A tyrosine followed by proline, asparagine and proline marks a loop in the binding site of the target, a T9SS type A sorting domain-containing protein from Ignavibacteria. A helical, 63-residue minibinder is modelled against this loop and the neighboring strands. All structures and effects described here are computed predictions, plausible but untested by experiment.

Target sequence: MNQPYSGSSYCSDHLGVLTYLKDGVLDVDAESSVYPDEFKLFQNYPNPFNPETMIEYTVPSIVSNITAFVQLKVYDSLGNEIATLVNEDKSAGNYEVRFDGTSLPSGIYFYKLIAGNYSETKKMMLIK

Starting binder, the first parent sequence: SPPPELVAALTPEQKEEMREVMEEFIAEYREALENGEFSFFMPREFYEEDIDWMEDFLAAIDA

Predicted structure:
Amino acid sequence: MNQPYSGSSYCSDHLGVLTYLKDGVLDVDAESSVYPDEFKLFQNYPNPFNPETMIEYTVPSIVSNITAFVQLKVYDSLGNEIATLVNEDKSAGNYEVRFDGTSLPSGIYFYKLIAGNYSETKKMMLIK
Amino acid sequence: SPPPELVAALTPEQKEEMREVMEEFIAEYREALENGEFSFFMPREFYEEDIDWMEDFLAAIDA
Repeated sequence: MNQPYSGSSYCSDHLGVLTYLKDGVLDVDAESSVYPDEFKLFQNYPNPFNPETMIEYTVPSIVSNITAFVQLKVYDSLGNEIATLVNEDKSAGNYEVRFDGTSLPSGIYFYKLIAGNYSETKKMMLIK
Repeated sequence: SPPPELVAALTPEQKEEMREVMEEFIAEYREALENGEFSFFMPREFYEEDIDWMEDFLAAIDA
């Protein structure tokens, strides 16, 4: 355990501890513990998947805006857009969305989170 | 563990493609574990489970 802060070192003088860890980063307070600090796209789970997987992303608290317009899109290996999983305004928070590959062939797929100037793409493997 | 019939049904081309991608995933996952990049929905054990599955798959296609 080299992420000892703790228990990892979740001893803070606040009850609102983040529910996830970033290695070497445990400097949170109660306000930060409630809402994410940044947009982030996470790797899907399970991966490889058959036929369903879950995709997590975060929307940060934006001082000038209560919500952010968020898109989460899925593409095949040829670059064709095959699904839009999220296409709406989202408030700050942690989100999870299901992707169902039942009708798709086995292969590599890409999912992309877009919100304002933020953009991140990750890949996932469907193995039927 | 990956079912044996899944592995047996793959062509050599499919096996090679899957190997390349899985090896890349495993490397990325081990980096994430090392850096403690966990989340509300993606704790350490989920990374470990996916690595184990992929390593079993790679062993099976090499058998």

Would you expect V21E with E49H to help this binder engage the target? Yes, the pair is predicted to help. In binder helix 2, E21 keeps valine's contacts with target I108 and M125 and adds a salt bridge to target K123. In helix 3, H49 keeps the hydrogen bond to target Y45 and also rests against it. Either swap could be responsible, and both enter the parent sequence.

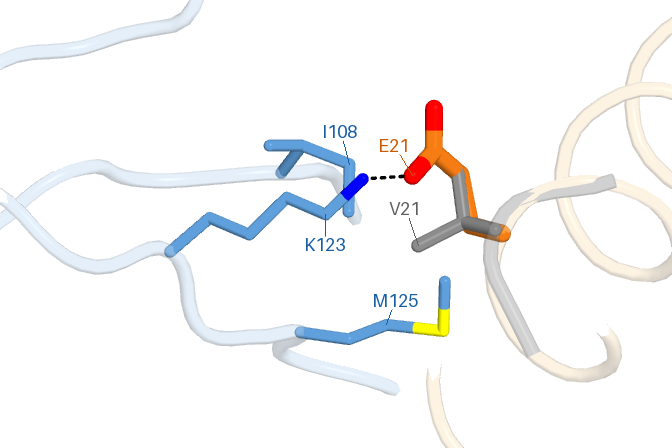
V21E beside target I108, K123 and M125, with the old side chain gray, the new one orange and target residues blue. Only one of the repeated predictions is pictured each time, with dashes for its possible hydrogen bonds; the discussion ignores those that don't recur across predictions.

Should I expect Y29W to leave binding intact, or change it? Change it, for the worse, in the model. The helix 2 tyrosine touches target Q43 and hydrogen-bonds to target N47. Tryptophan touches both but loses the bond, which probably explains the setback.

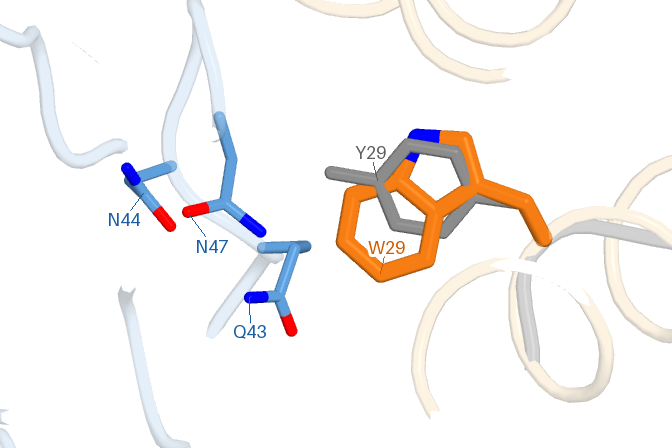
Y29W near target Q43, N44 and N47, with the old binder laid onto the new pose.

Tell me whether S39W with H49W affects binding. It doesn't appear to, as computed. Binder loop residue 39 still meets target F42, while W49 loses the hydrogen bond to target Y45 but touches both Y45 and Q3. The binder shifts and picks up other contacts, perhaps offsetting that loss. Neither swap is kept.

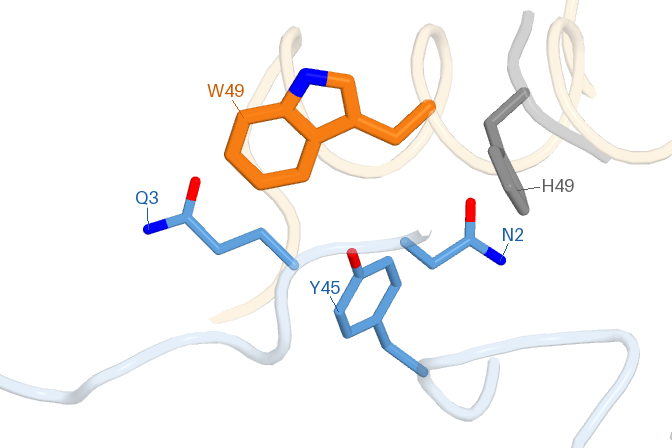
H49W near target N2, Q3 and Y45.

Would you expect E24Q with F25H to help engagement? No, they are predicted to hinder it severely, leaving no reliable placement on the target. In the parent's helix 2, E24 forms a salt bridge with target K123, and F25 lies against target N47, K123, M124 and M125. Losing the charge, making the ring polar, or both could be the cause.

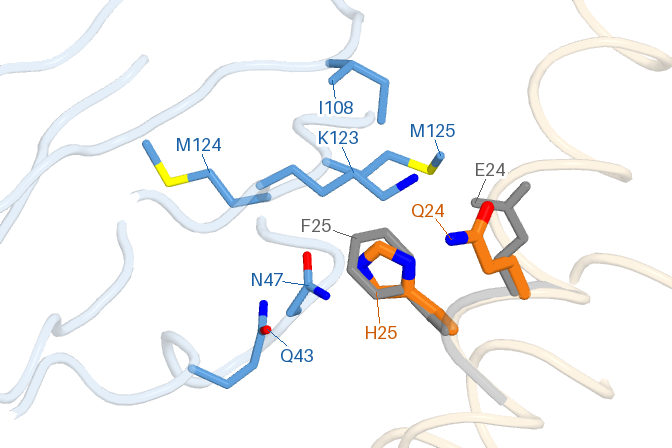
F25H and E24Q overlaid on the parent's pose, near target N47, K123 and M125.

Should I expect F25W with F41G to preserve binding, or change it? Change it, much for the worse, and the predicted pose becomes uncertain. Tryptophan enlarges the ring facing target K123 and M125, while glycine removes the binder loop's ring from target E56 and E96. This variant cannot separate the two effects.

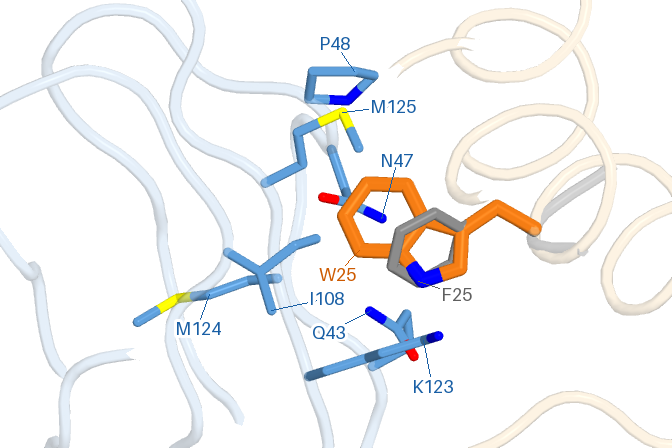
F25W overlaid on the parent's pose, near target N47, K123 and M125.

Tell me whether M54T affects binding. It seems to: predicted binding weakens sharply, with no dependable pose. M54 in helix 3 rests on target P48. Threonine is shorter, more polar and less suited to helices, so it may lose that contact or unsettle the binder itself.

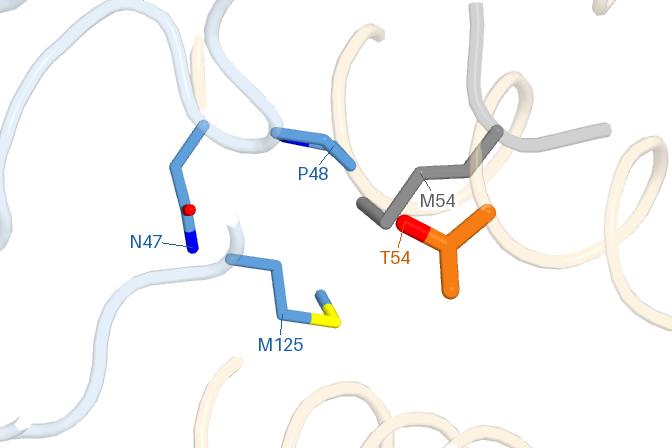
M54T near target N47, P48 and M125.

Would you expect F46I to help engagement? No, it should hinder it, the model suggests. This helix 3 position still touches target Y45, but binder H49 loses its hydrogen bond to that tyrosine and binder F57 loses touch with target I127. A branched side chain may fit against the tyrosine less well than a flat ring.

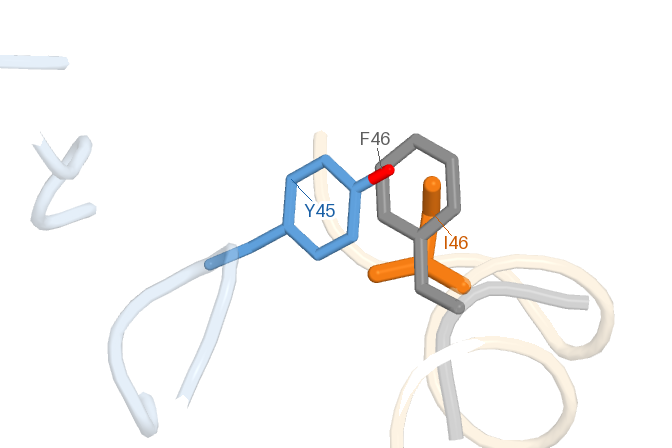
F46I beside target Y45.

Should I expect D50F to leave binding intact, or change it? Change it, greatly for the worse, with no credible complex predicted. D50 in helix 3 nestles against target Y45, P46 and N47 and hydrogen-bonds to the N47 backbone. Phenylalanine cannot make that bond and may crowd the loop.

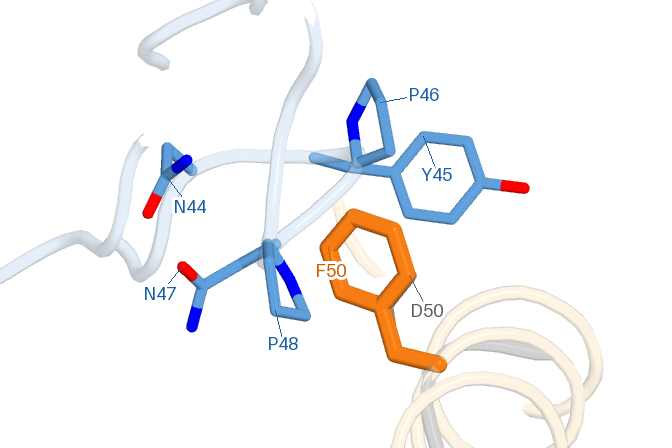
D50F overlaid on the parent's pose, beside target N44 through P48.

Tell me whether S39V with D50I affects binding. It seems to: modelled binding is far weaker and the placement unreliable. Valine replaces the serine next to target F42, and isoleucine removes the aspartate's bond to the target N47 backbone. The previous variant makes D50I the likelier culprit, though it is not isolated here.

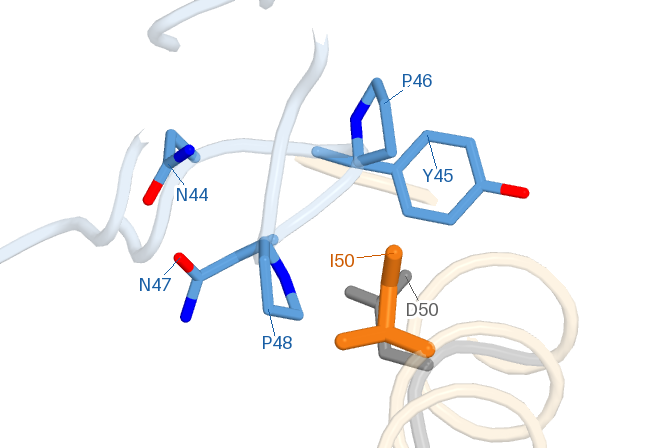
D50I overlaid on the parent's pose, beside target N44 through P48.

Would you expect S39G with F41N to help engagement? No, predicted engagement seems unaffected. In the binder loop, G39 only grazes target F42 and E56. N41 hydrogen-bonds to target E96 and, through backbone, to E56, so polar contacts may compensate for the missing ring. The parent sequence stays unchanged.

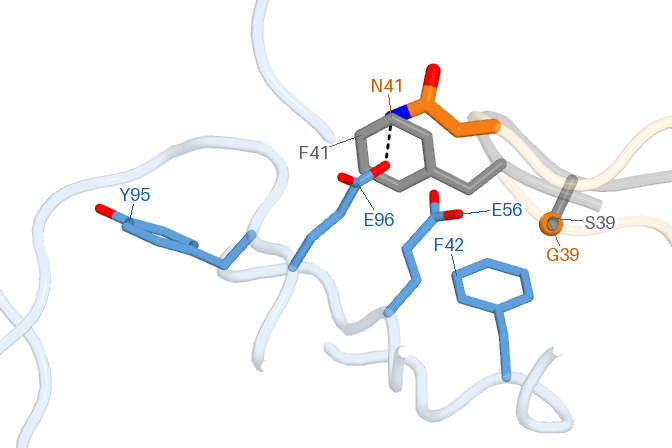
F41N and S39G near target F42, E56, Y95 and E96.

Should I expect M18F to leave binding intact, or change it? Change it, much for the better, by prediction. In the parent, this helix 2 methionine touches only target I127, whereas phenylalanine spreads across target S106, G107, I108, M125 and I127. The broad ring probably covers this largely hydrophobic patch more fully. Binder E17 also reaches target I108, although binder F25 gives up target N47 and M124. M18F joins the parent sequence.

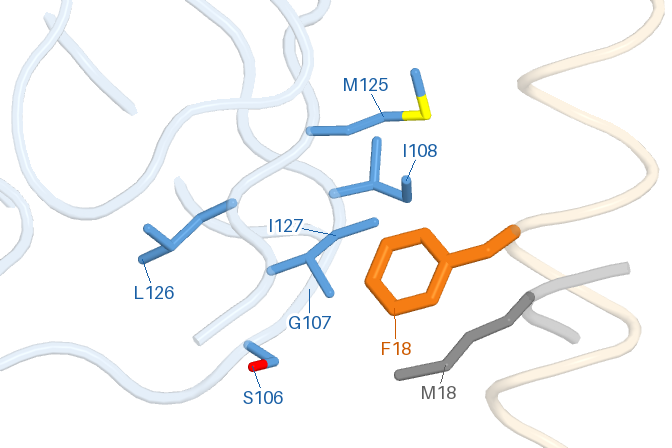
M18F among target S106, G107, I108, M125 and I127.

Tell me whether F25P with F41I affects binding. It seems to: computed binding drops steeply, and no trustworthy pose emerges. Proline removes the ring lying against target Q43, K123 and M125 and may kink helix 2. Isoleucine replaces the ring beside target E56 and E96, so the blame cannot be assigned.

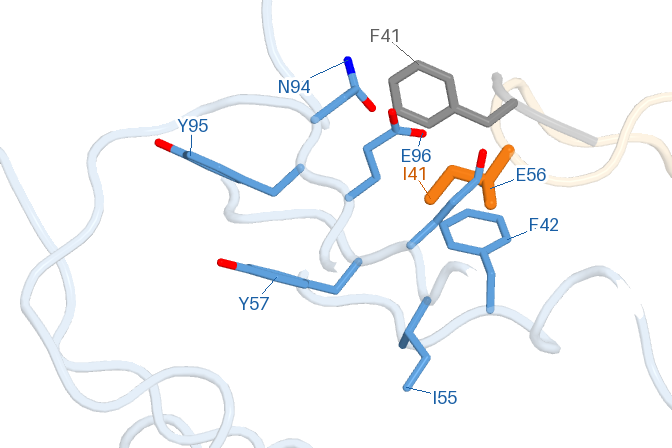
F41I overlaid on the parent's pose, near target F42, E56 and E96.

Would you expect E21G with F40Y to help engagement? No, they are predicted to hinder it. G21 loses the contact with target I108 and the salt bridge to K123, merely brushing M125, and glycine may loosen the helix. In the binder loop, F40 touches target N94, but Y40 finds no lasting partner. Both losses may count.

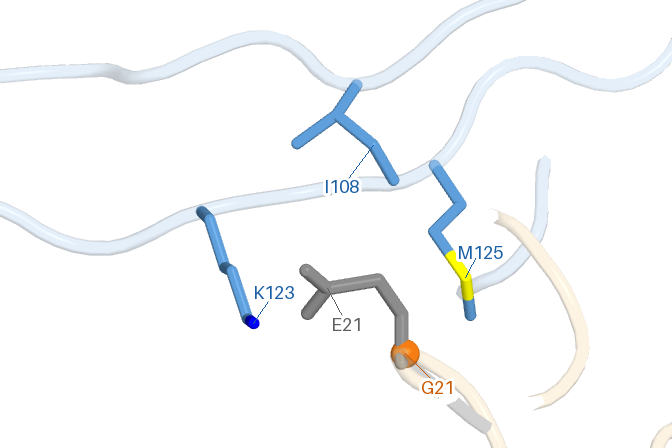
E21G near target I108, K123 and M125.

Should I expect D50Y to leave binding intact, or change it? Change it, drastically for the worse, and the model cannot place the binder with confidence. Tyrosine has a hydroxyl, but at the far end of a bulky ring. Taken together, the swaps here suggest that the target N47 backbone needs a compact hydrogen-bonding partner.

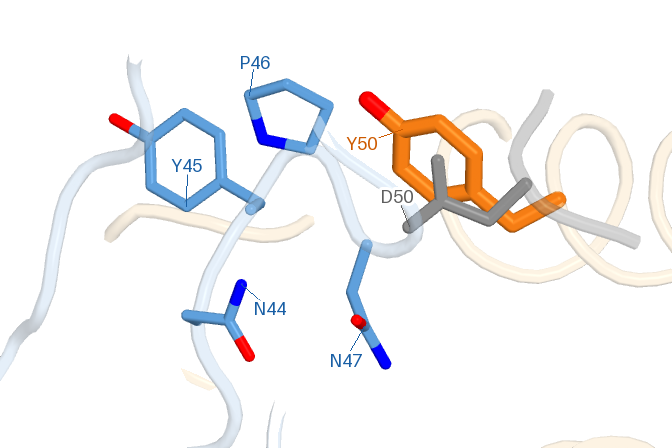
D50Y beside target N44, Y45, P46 and N47.

Tell me whether G36L affects binding. It doesn't appear to in the prediction. Neither glycine nor leucine at this binder loop position makes lasting contact with the target. Binder H49 gains a contact with target Y45, to no evident benefit, and the swap is not kept.

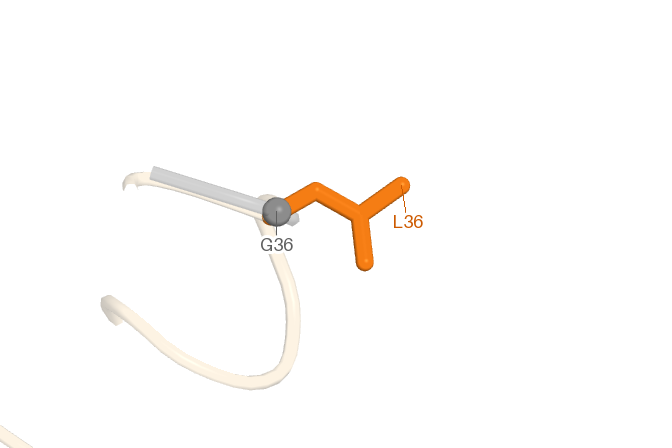
G36L, with no target residue close enough to draw.

Would you expect F25W alone to help engagement? No, it is expected to hinder it. Tryptophan keeps phenylalanine's contacts with target Q43, K123 and M125, adds N47 and M124, and hydrogen-bonds to Q43. Yet binder E17 loses target I108, and binder F18 loses target S106. The larger ring may disturb the seating of helix 2, so a local gain can cost the interface as a whole.

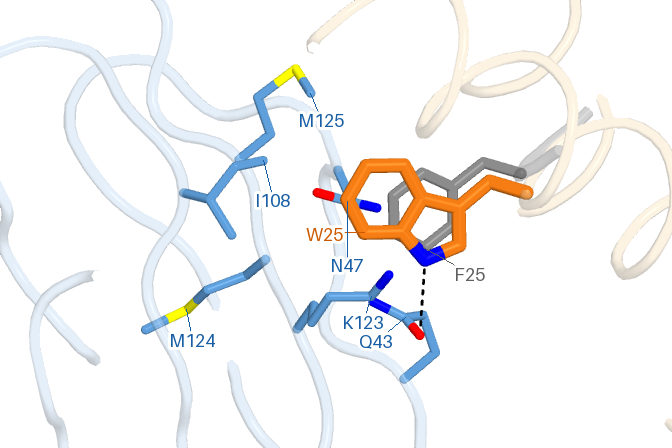
F25W among target Q43, N47, K123, M124 and M125.

Should I expect F46H to leave binding intact, or change it? Change it, for the better, according to the model. Like phenylalanine, histidine lies against target Y45. Binder H49 gains a contact with that tyrosine while binder M42 loses one. Histidine keeps the flat ring that isoleucine lacks, but the contacts do not clearly explain its advantage over phenylalanine. F46H enters the parent sequence.

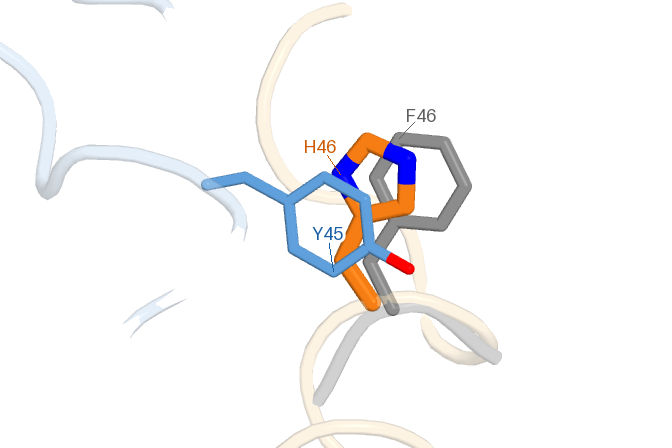
F46H beside target Y45, with the old binder laid onto the new pose.

Tell me whether L6Q affects binding. It doesn't appear to, as modelled. In helix 1, glutamine keeps leucine's contacts with target I127 and K128 and adds a hydrogen bond to the I127 backbone. That bond may simply offset the loss of hydrophobic character, and the parent sequence retains leucine.

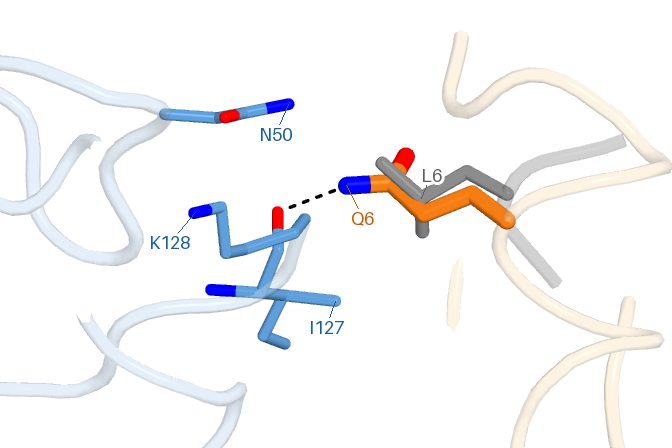
L6Q near target N50, I127 and K128.

The best design carries M18F, V21E, F46H and E49H. Its interface is modelled with confidence, and it is predicted to bind far better than the starting binder.

Final sequence: SPPPELVAALTPEQKEEFREEMEEFIAEYREALENGEFSFFMPREHYEHDIDWMEDFLAAIDA

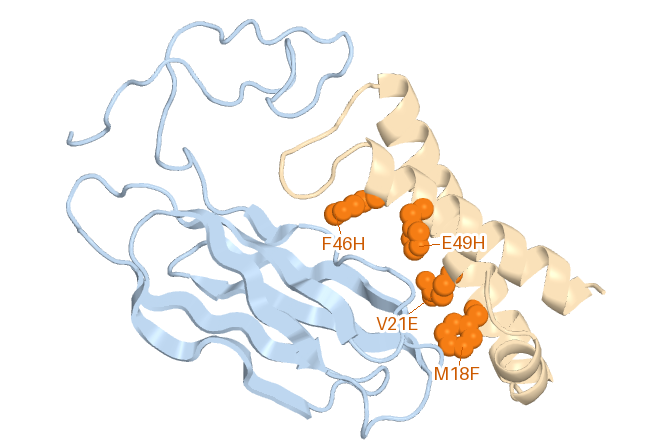
The final complex, with the target pale blue, the binder pale orange and side chains that differ from the start as orange spheres.

The predictions favor a binder that covers both the target's strand patch and its tyrosine loop. On the strands, they favor phenylalanine at binder position 18 over target I108, M125 and I127, and phenylalanine at 25 against target K123 and M125. Glutamates at binder 21 and 24 pair with target K123, though neither is tested alone.

At the loop, they favor a compact aspartate at binder 50 for the target N47 backbone, tyrosine at 29 to hydrogen-bond with N47, and methionine at 54 against target P48. Target Y45 is best served by histidine at binder 46, alongside the histidine at 49.

Binder positions 6 and 36 tolerate the swaps tried, as do 39, 41 and 49 in certain pairs. The predictions advise against bulky residues at 50, threonine at 54, isoleucine at 46 and tryptophan at 25 or 29, and they give reason for caution with glycine or proline in helix 2.